# A nanobody against acetylacetone-cleaving enzyme

The target was acetylacetone-cleaving enzyme from Sphingomonadaceae.

Target sequence: MEIVPELLTTPADIGWSNLVEGIDFKLFFASKETGRWTVLLRCQPGSFFPRHRHLGAGEYYVVKGKMEYRMGVALEGTYGYEPLDVIHEHTAFPEYTELYFTNHGPVVFLDDENNVVSILDHSLLTELSNG

Starting nanobody, numbered sequentially along the chain: EVQLVESGGGLVQAGGSLRLFCAASGFTVSSYYMAWLRQAPGKRREWVALIDPDGRTYYADSVKDRFTISRDNAKNTVSLQMNSLKPEDTAIYFCARIDHLDEALWGQGTQVTVSS

Computed backbone of the complex, before any changes:
Amino acid sequence: MEIVPELLTTPADIGWSNLVEGIDFKLFFASKETGRWTVLLRCQPGSFFPRHRHLGAGEYYVVKGKMEYRMGVALEGTYGYEPLDVIHEHTAFPEYTELYFTNHGPVVFLDDENNVVSILDHSLLTELSNG
Amino acid sequence: EVQLVESGGGLVQAGGSLRLFCAASGFTVSSYYMAWLRQAPGKRREWVALIDPDGRTYYADSVKDRFTISRDNAKNTVSLQMNSLKPEDTAIYFCARIDHLDEALWGQGTQVTVSS
């Protein structure tokens, strides 16, 4: 088992990488051994995550802006917990939003028939941040 | 060409066990997320189990502790051990290769029928 060392990370030293249209990220932490990952998301007005399922619990904190999803509207300063195996139909960012987000497993994107379309995990984020 | 072929389905009594196999050709199973999904009559397809390239496994709550996904890298296969089967497990079971942002590859499925 590879032990992840203690970290002190300066966000200004981390560049933005593109995840999808309108959503960029800074990768703070990714563990191959546990599948856990932590990002700061930067979401442009009108951007969104389509239908998806969490295979590990997620936690977020809205640093700036707001996030709209099935639980309602998460304004600046809101903490949220997303339990294992929850499906969100649509997660939208109607204005510029920065979101601290940590996940304890992959996020699986689904089509309307529940077919798996794609997977967001620690390895994809690592790959995208290294270029 | 890339293909997934499922096998091992059949009729089994409630409480019984069954093992499904997925043979992959044209790619290496350990390089991808590999998954089992199922579709019962009149229902949407649902996720059952998934194994990532590092061997970490994930299960839907409805099958947790009863089903086990595993892979054999030497034979380039993925399997699903299904124990304590219930009638609600009756479905066509599909093997899938999932890439991060690319379209998933599916097999044709194998029928599992659990009689009460």
């Amino acid at each position: 088992m590879e032990i992840v060392p203690e970290l002190l990370t300066t966000p200004a030293d981390i560049g933005w990488s593109n995840l999808v249209e309108g959503i960029d990220f800074k990768l703070f932490f990714a563990s191959k051994e546990t599948g856990r990952w932590t990002v700061l998301l930067r979401c442009q007005p009108g951007s969104f995550f389509p239908r998806h399922r969490h295979l590990g619990a997620g936690e977020y904190y809205v640093v700036k802006g707001k996030m709209e999803y099935r639980m309602g509207v998460a304004l600046e300063g809101t903490y949220g917990y997303e339990p294992l195996d929850v499906i969100h139909e649509h997660t939208a960012f109607p204005e510029y939003t920065e979101l601290y987000f940590t996940n304890h497993g992959p996020v699986v994107f689904l089509d309307d028939e529940n077919n798996v379309v794609s997977i967001l995990d620690h390895s994809l984020l690592t790959e995208l941040s290294n270029g | 060409e890339v293909q997934l072929v499922e096998s091992g389905g059949g009729l089994v009594q409630a409480g019984g066990s069954l093992r499904l196999f997925c043979a992959a050709s044209g790619f290496t199973v350990s390089s991808y997320y590999m998954a089992w999904l199922r579709q019962a009559p009149g229902k949407r397809r649902e996720w059952v189990a998934l194994i990532d390239p590092d061997g970490r496994t994930y299960y839907a709550d409805s099958v947790k502790d009863r089903f086990t996904i595993s892979r054999d890298n030497a034979k380039n296969t993925v399997s699903l051990q299904m124990n304590s089967l219930k009638p609600e497990d009756t479905a066509i079971y599909f093997c899938a290769r999932i890439d991060h942002l690319d379209e998933a590859l599916w097999g044709q499925g194998t029928q599992v029928t659990v009689s009460s």

All structures and binding effects here were predicted by computation, and none was measured in an experiment.

## The CDR3 tip

The first variant changed Leu101 to Gln and Asp102 to Gly in the binder's CDR3, and predicted affinity rose. Leu101 had rested against target Leu124, whereas Gln only grazed target Val117 and Ser118. Asp102 had just brushed the same valine, but Gly formed a backbone-to-backbone hydrogen bond with it. Glycine's flexibility may have let the loop settle alongside this target strand, although the two substitutions were not tested separately.

Elsewhere, binder Leu50 gained contact with target Leu55 and binder Asp61 with target Asp85, while binder Trp106 left target Asn115. This variant became the parent, the design on which later substitutions were made and against which they were judged.

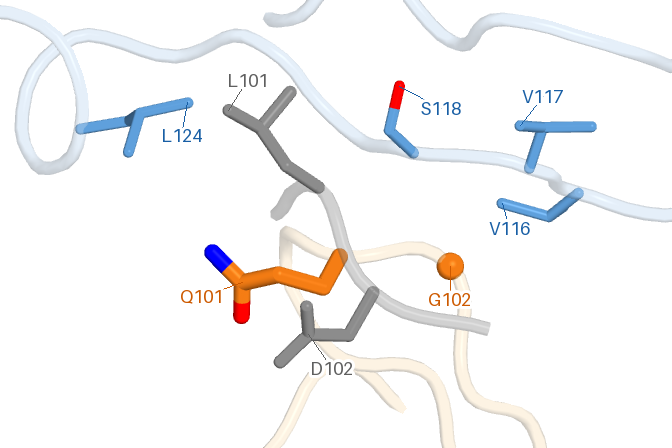
Leu101 to Gln and Asp102 to Gly near target Val117, Ser118 and Leu124, with old side chains in gray, new ones in orange and target residues in blue. The close-ups each come from a single predicted structure, whose polar contacts are dashed; the description keeps to bonds found in a majority of the models.

## CDR2 and its neighbors in the interface

Changing Arg56 to Lys and Tyr58 to His, both in CDR2, made predicted affinity fall sharply. In the parent, Arg56 hydrogen-bonded to the backbone of target Lys32 and Glu33 and lay against target Thr34, while Tyr58 covered target Leu55 and Pro106. The variant could not be placed reliably on the target, so its contacts were unknown. Lysine keeps the charge but lacks arginine's broad hydrogen-bonding group, and histidine offers less nonpolar surface than tyrosine. Either could have mattered.

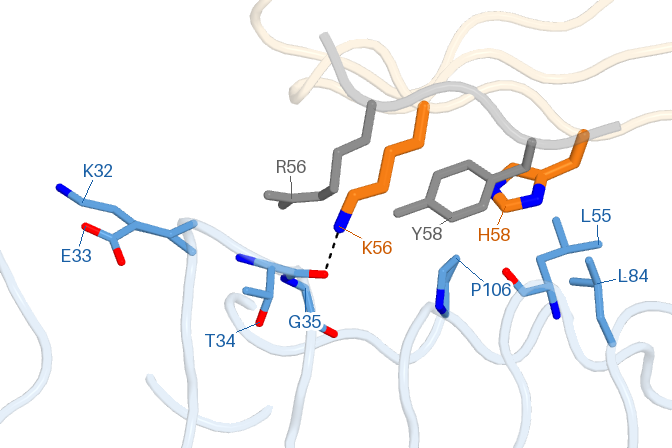
Arg56 to Lys and Tyr58 to His, with target Lys32, Glu33, Thr34, Leu55 and Pro106.

A variant with Leu50 to Ile and Tyr58 to Phe, also in CDR2, scored below the parent. Phe kept the tyrosine's contacts with target Leu55 and Pro106, but Ile only skimmed Leu55, which Leu50 had met more fully. The backbone hydrogen bond between binder His100 and target Ile119 also disappeared, as did the contact of binder Asp61 with target Asp85, though binder Trp106 regained target Asn115. Even these conservative swaps seemed to shift the fit well beyond their own positions.

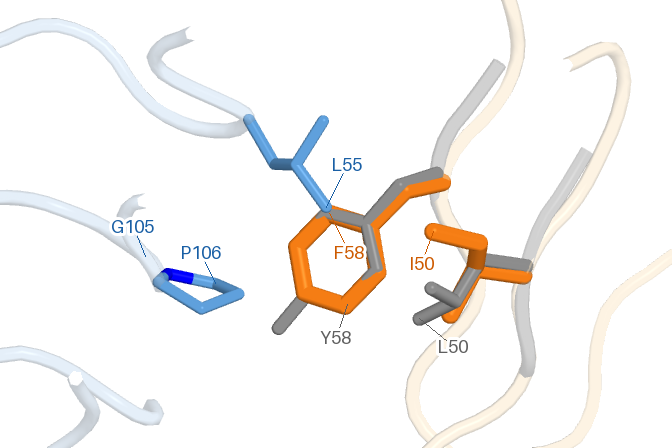
Leu50 to Ile and Tyr58 to Phe, with target Leu55, Gly105 and Pro106.

The calculation disfavored Tyr59 to Asn in CDR2 combined with Gly102 to Thr in CDR3. Tyr59 had only a glancing contact with target Asp85, and Asn had no consistent partner. Thr102 stayed near target Val117 but lost the backbone hydrogen bond, and binder His100 lost its own to target Ile119. The return of binder Trp106 to target Asn115 did not make up the difference. A branched side chain at 102 may have hindered the loop's approach to the strand.

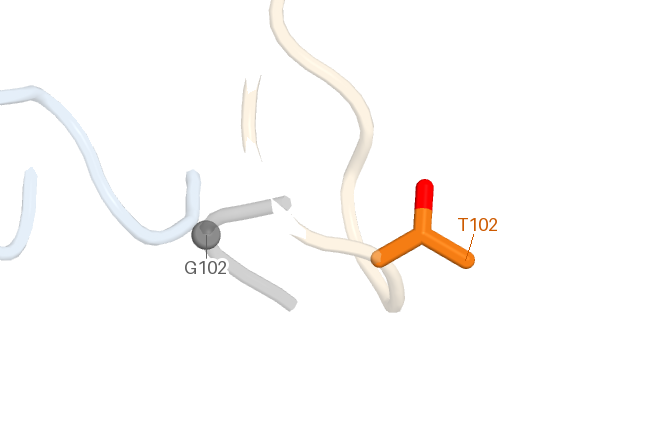
Gly102 to Thr, with the old binder laid onto the new pose and no target residue close enough to be drawn.

Predicted affinity decreased steeply with Asp54 to Val in CDR2 and Ile98 to Tyr in CDR3. Asp54 had formed a salt bridge with target Lys32, and Ile98 had nestled against target Val116 and Ile119. No dependable model of the new complex emerged. Valine cannot pair with a charge, and tyrosine may have been too large for a spot that fitted isoleucine, but the two effects could not be separated.

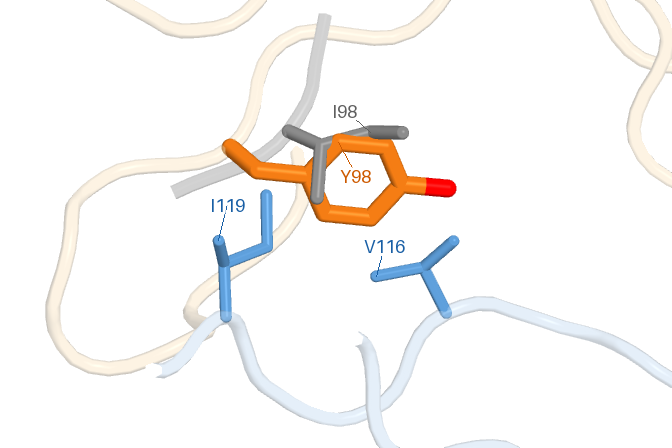
Ile98 to Tyr beside target Val116 and Ile119.

On its own, Arg56 to Tyr scored far below the parent and left the binding mode uncertain. Because nothing else changed, the loss belonged to this substitution. A wide, rigid ring may have fitted poorly against the target's Lys32 to Thr34 loop, where arginine's flexible chain had reached the backbone.

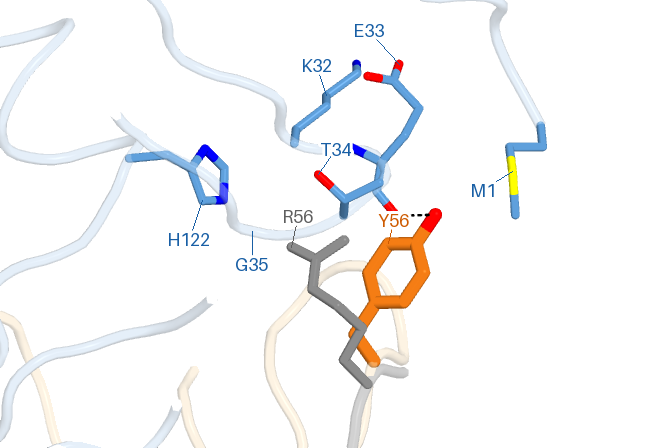
Arg56 to Tyr, with target Lys32, Glu33, Thr34, Gly35 and His122.

With Ile98 to Gly and Asp99 to Arg in CDR3, predicted affinity fell. The variant's position on the target was not well defined. Glycine removed the side chain that had met target Val116 and Ile119, while arginine reversed the charge of a residue that had scarcely reached Ile119. Losing the hydrophobic contact was a plausible cause, though the charge change could have contributed.

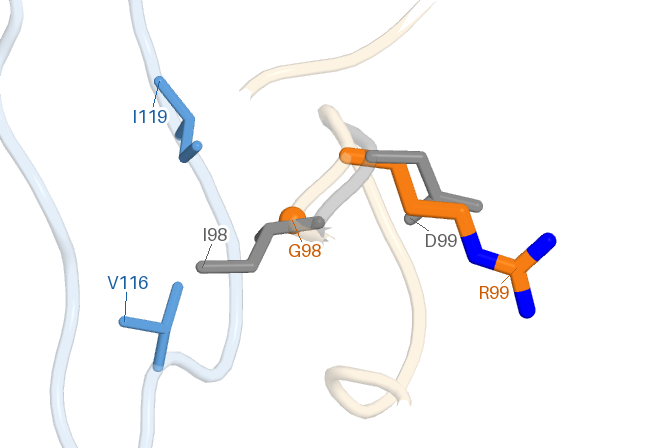
Ile98 to Gly and Asp99 to Arg, with target Val116 and Ile119.

The single substitution Leu50 to His was strongly disfavored by the calculation. Leu50 had sat against target Leu55, and with histidine no trustworthy arrangement was found. A flat, polar ring was probably a poor match for this nonpolar spot. Together with the earlier Ile variant, this suggested that shape mattered here as well as hydrophobicity.

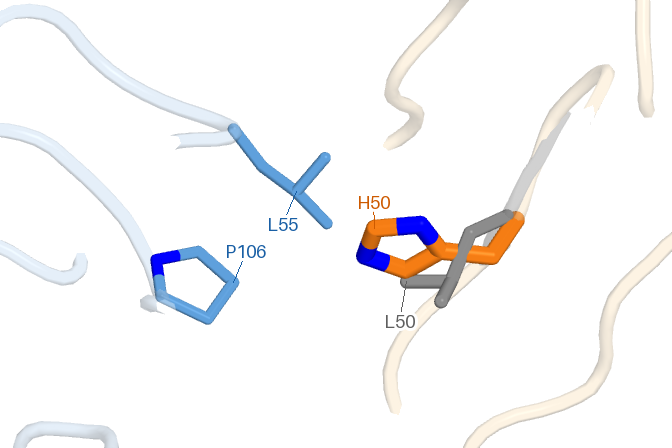
Leu50 to His near target Leu55 and Pro106, with the variant laid onto the parent's pose.

Pairing Asp54 to Gly with Gln101 to Phe gave a variant that scored below the parent. Phe reached target Leu124, as the original leucine had, but Gly gave up the salt bridge to target Lys32 and found no steady replacement. Binder Leu50 also left target Leu55, and backbone hydrogen bonds were lost from binder Arg45 to target Asn114 and from binder Asp61 to target Asp85. Restoring a hydrophobic contact at 101 was apparently not enough to offset these losses.

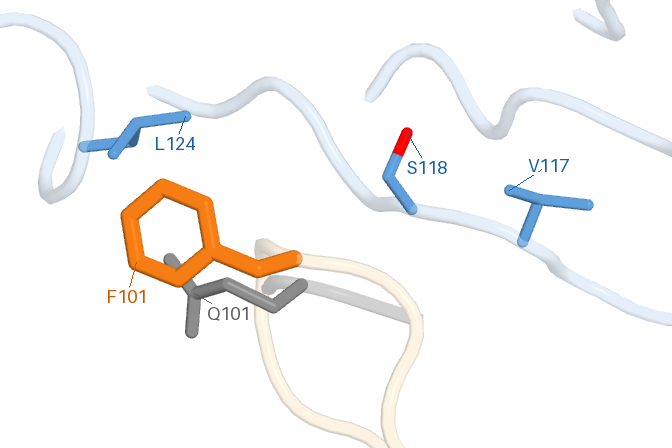
Gln101 to Phe, with target Val117, Ser118 and Leu124.

## The far side of CDR3

Predicted affinity increased when Glu103 to Met was made alone. The glutamate had no lasting contact with the target. Methionine lay against target Asn115 and Val116 and added a backbone-to-backbone hydrogen bond with Val116, while binder His100 gave up some contact with target Asp121. A flexible, nonpolar side chain probably suited the valine better than a carboxylate did, and may have helped extend the backbone pairing next to Gly102. This variant became the new parent.

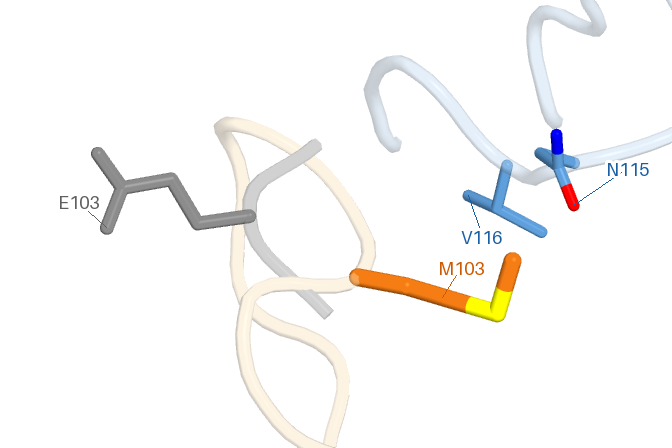
Glu103 to Met beside target Asn115 and Val116.

Arg56 to Asp together with Met103 to Ser sent predicted affinity down sharply. In this parent, Arg56 hydrogen-bonded to the backbone of target Lys32, Glu33 and Thr34, and Met103 held its new place by target Asn115 and Val116. The variant could not be docked with any certainty. Aspartate cannot donate hydrogen bonds as arginine does and might be repelled by target Glu33, while serine offers little of methionine's nonpolar surface.

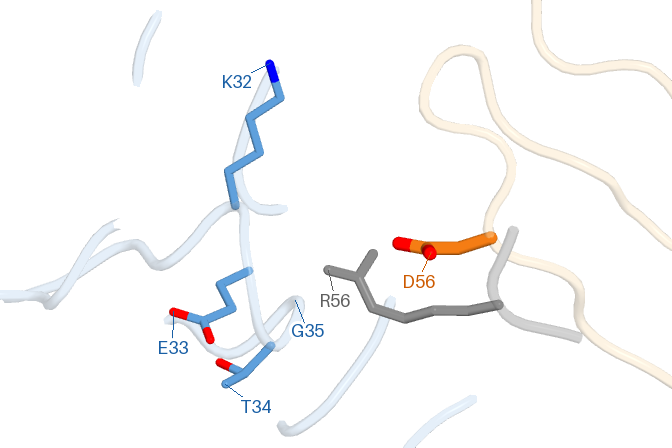
Arg56 to Asp, with target Lys32, Glu33, Thr34 and Gly35.

## CDR1 and the surrounding loops

The calculation heavily disfavored Tyr33 to Ile in CDR1 combined with Leu50 to Ile. Binder Tyr33 had lain against target Ile119 and Asp121 and hydrogen-bonded to the aspartate, and Leu50 had met target Leu55. The model gave no reliable placement. The shorter, branched side chain at 33 may have failed to replace the ring's surface, but Ile50 had already appeared in a lower-scoring variant and could have shared the blame.

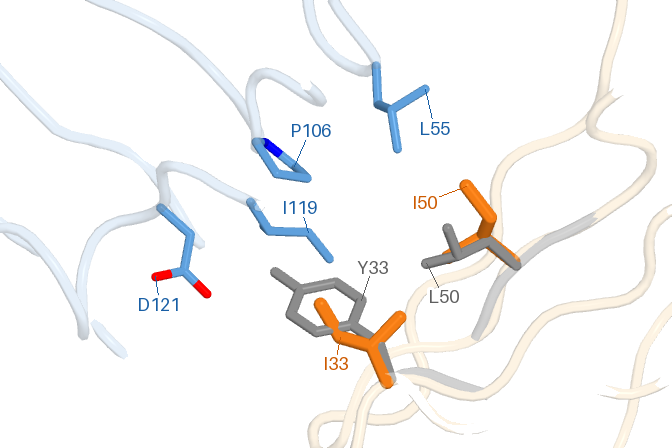
Tyr33 to Ile and Leu50 to Ile near target Leu55, Pro106, Ile119 and Asp121, with the variant laid onto the parent's pose.

A variant carrying Tyr33 to Trp and Arg56 to Tyr scored far below the parent, and its binding mode was unresolved. It put larger or stiffer groups against both target Ile119 and the target's Lys32 to Thr34 loop. Since Tyr56 alone had been very costly in the previous parent, this result said little about tryptophan at 33.

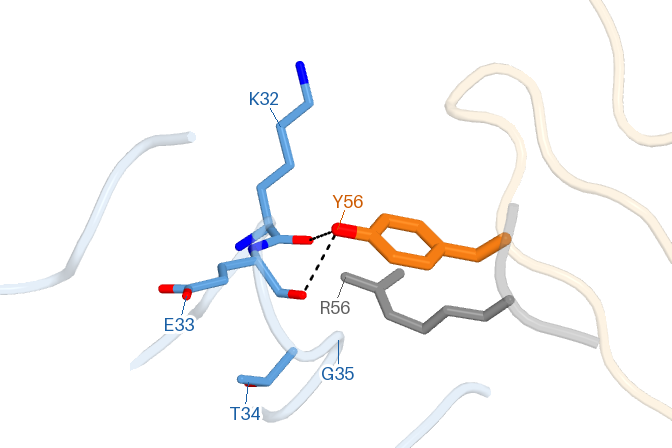
Arg56 to Tyr, with target Lys32, Glu33, Thr34 and Gly35.

Predicted affinity fell a long way with Tyr33 to Phe and Asp99 to Phe. Phe33 stayed against target Ile119 and Asp121 but had no hydroxyl for the hydrogen bond. Phe99 only grazed target Ser118 and Ile119, so its large ring gained little over the aspartate. Binder His100 lost its side-on contact with target Ile119, binder Met103 left target Asn115, and binder Arg56 lost its hydrogen bond to target Thr34, although binder Trp106 returned to Asn115. The pattern suggested a disturbed CDR3, without isolating either substitution.

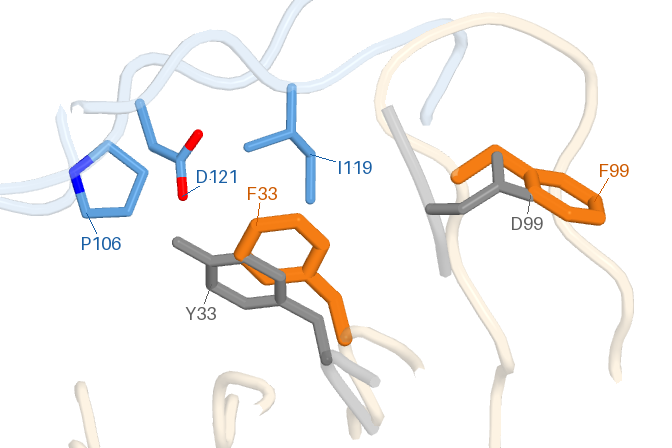
Tyr33 to Phe and Asp99 to Phe, with target Pro106, Ile119 and Asp121.

Tyr59 to Ile with Gly102 to Leu was also strongly disfavored, and no convincing complex was predicted. Tyr59 had been marginal to the interface near target Asp85, whereas Gly102 supplied the backbone hydrogen bond to target Val117. As with threonine, a side chain at 102 may have obstructed that close approach. Both variants also replaced Tyr59, however, so a role for that residue remained possible.

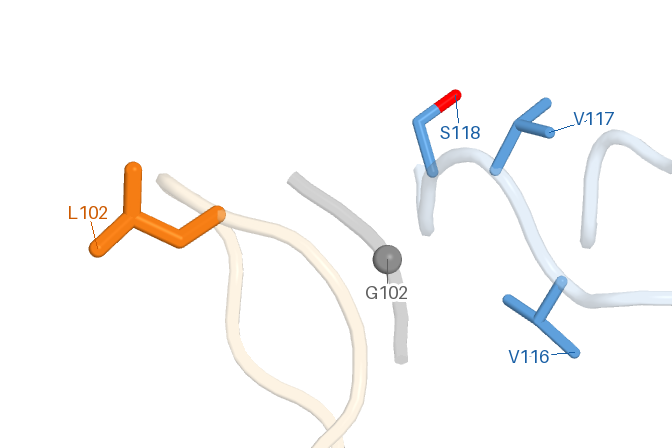
Gly102 to Leu near target Val116, Val117 and Ser118, with the variant laid onto the parent's pose.

Combining Tyr33 to Phe with Arg56 to Ile produced a variant that scored above the parent. Phe33 again kept contact with target Ile119 and Asp121 without the hydrogen bond. Ile56 traded arginine's backbone hydrogen bonds for close contact along target Lys32, Glu33 and Thr34, suggesting that a compact nonpolar group could also fit this loop.

The surroundings adjusted as well. Binder Trp47 reached target Asp85, binder Tyr58 reached target Gly105, and binder Asp52 came near the like-charged target Asp121. The salt bridge from binder Asp54 to target Lys32 was lost, along with the contact of binder Leu50 with target Leu55 and the hydrogen bond from binder Arg45 to target Asn114. This mixed set of changes did not clearly explain the gain, and neither substitution could be credited alone. It did show that Phe33 was tolerable, pointing to Phe99 or the pairing as the trouble in the earlier variant. Both substitutions were kept.

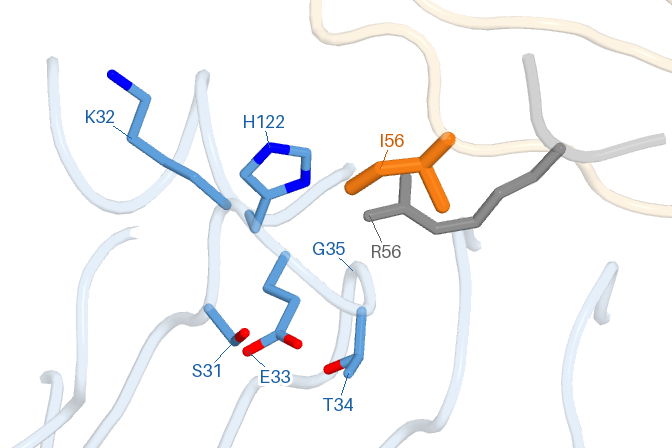
Arg56 to Ile, with target Ser31, Lys32, Glu33, Thr34 and His122.

## The whole interface

That variant was the best overall, carrying Tyr33 to Phe, Arg56 to Ile, Leu101 to Gln, Asp102 to Gly and Glu103 to Met. Its predicted affinity was far above that of the starting nanobody, and its interface was modelled with moderate confidence.

Final nanobody: EVQLVESGGGLVQAGGSLRLFCAASGFTVSSYFMAWLRQAPGKRREWVALIDPDGITYYADSVKDRFTISRDNAKNTVSLQMNSLKPEDTAIYFCARIDHQGMALWGQGTQVTVSS

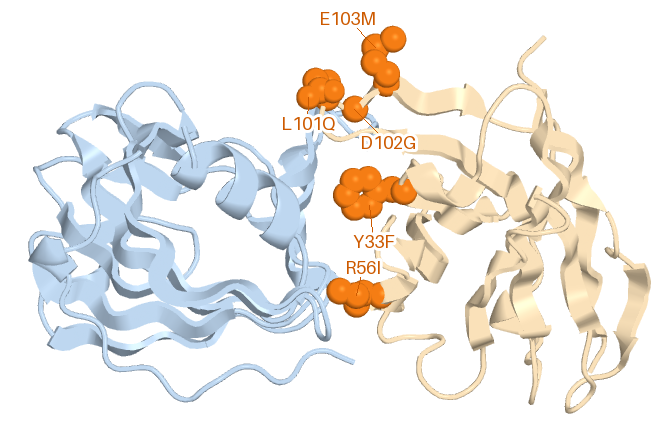
The whole final complex, with the target in pale blue, the binder in pale orange and the side chains that differ from the start as orange spheres.

The predictions favored a binder that covered the target from Val116 to Leu124. That meant a medium-sized hydrophobic residue such as Ile at binder position 98 and an aromatic ring at 33, whose hydroxyl was dispensable. Binder His100, never varied, paired with the backbone of target Ile119, touched target Leu124 and hydrogen-bonded to target Asp121 and Ser123. Gly102 and Met103 were also favored, although the contacts they first made were not prominent in the final model.

On the CDR2 side, the calculations favored Ile or Arg at 56 against the target's Lys32 to Thr34 loop, Tyr58 over target Gly105 and Pro106, and Leu at 50. Binder Asp54 remained, finally hydrogen-bonding to target His122. The framework contributed too, with binder Trp47 against target Arg53, Leu55 and Asp85, binder Asp61 by target Leu84 and Asp85, and binder Arg44 hydrogen-bonded to the backbone of target Asp112.

The clearest things to avoid, according to the predictions, were Tyr at 56 and His at 50, each very costly alone. Paired substitutions argued more tentatively against Lys or Asp at 56, Ile at 50, replacing Asp54, much larger or smaller residues at 98, and bulky side chains at 99 or 102.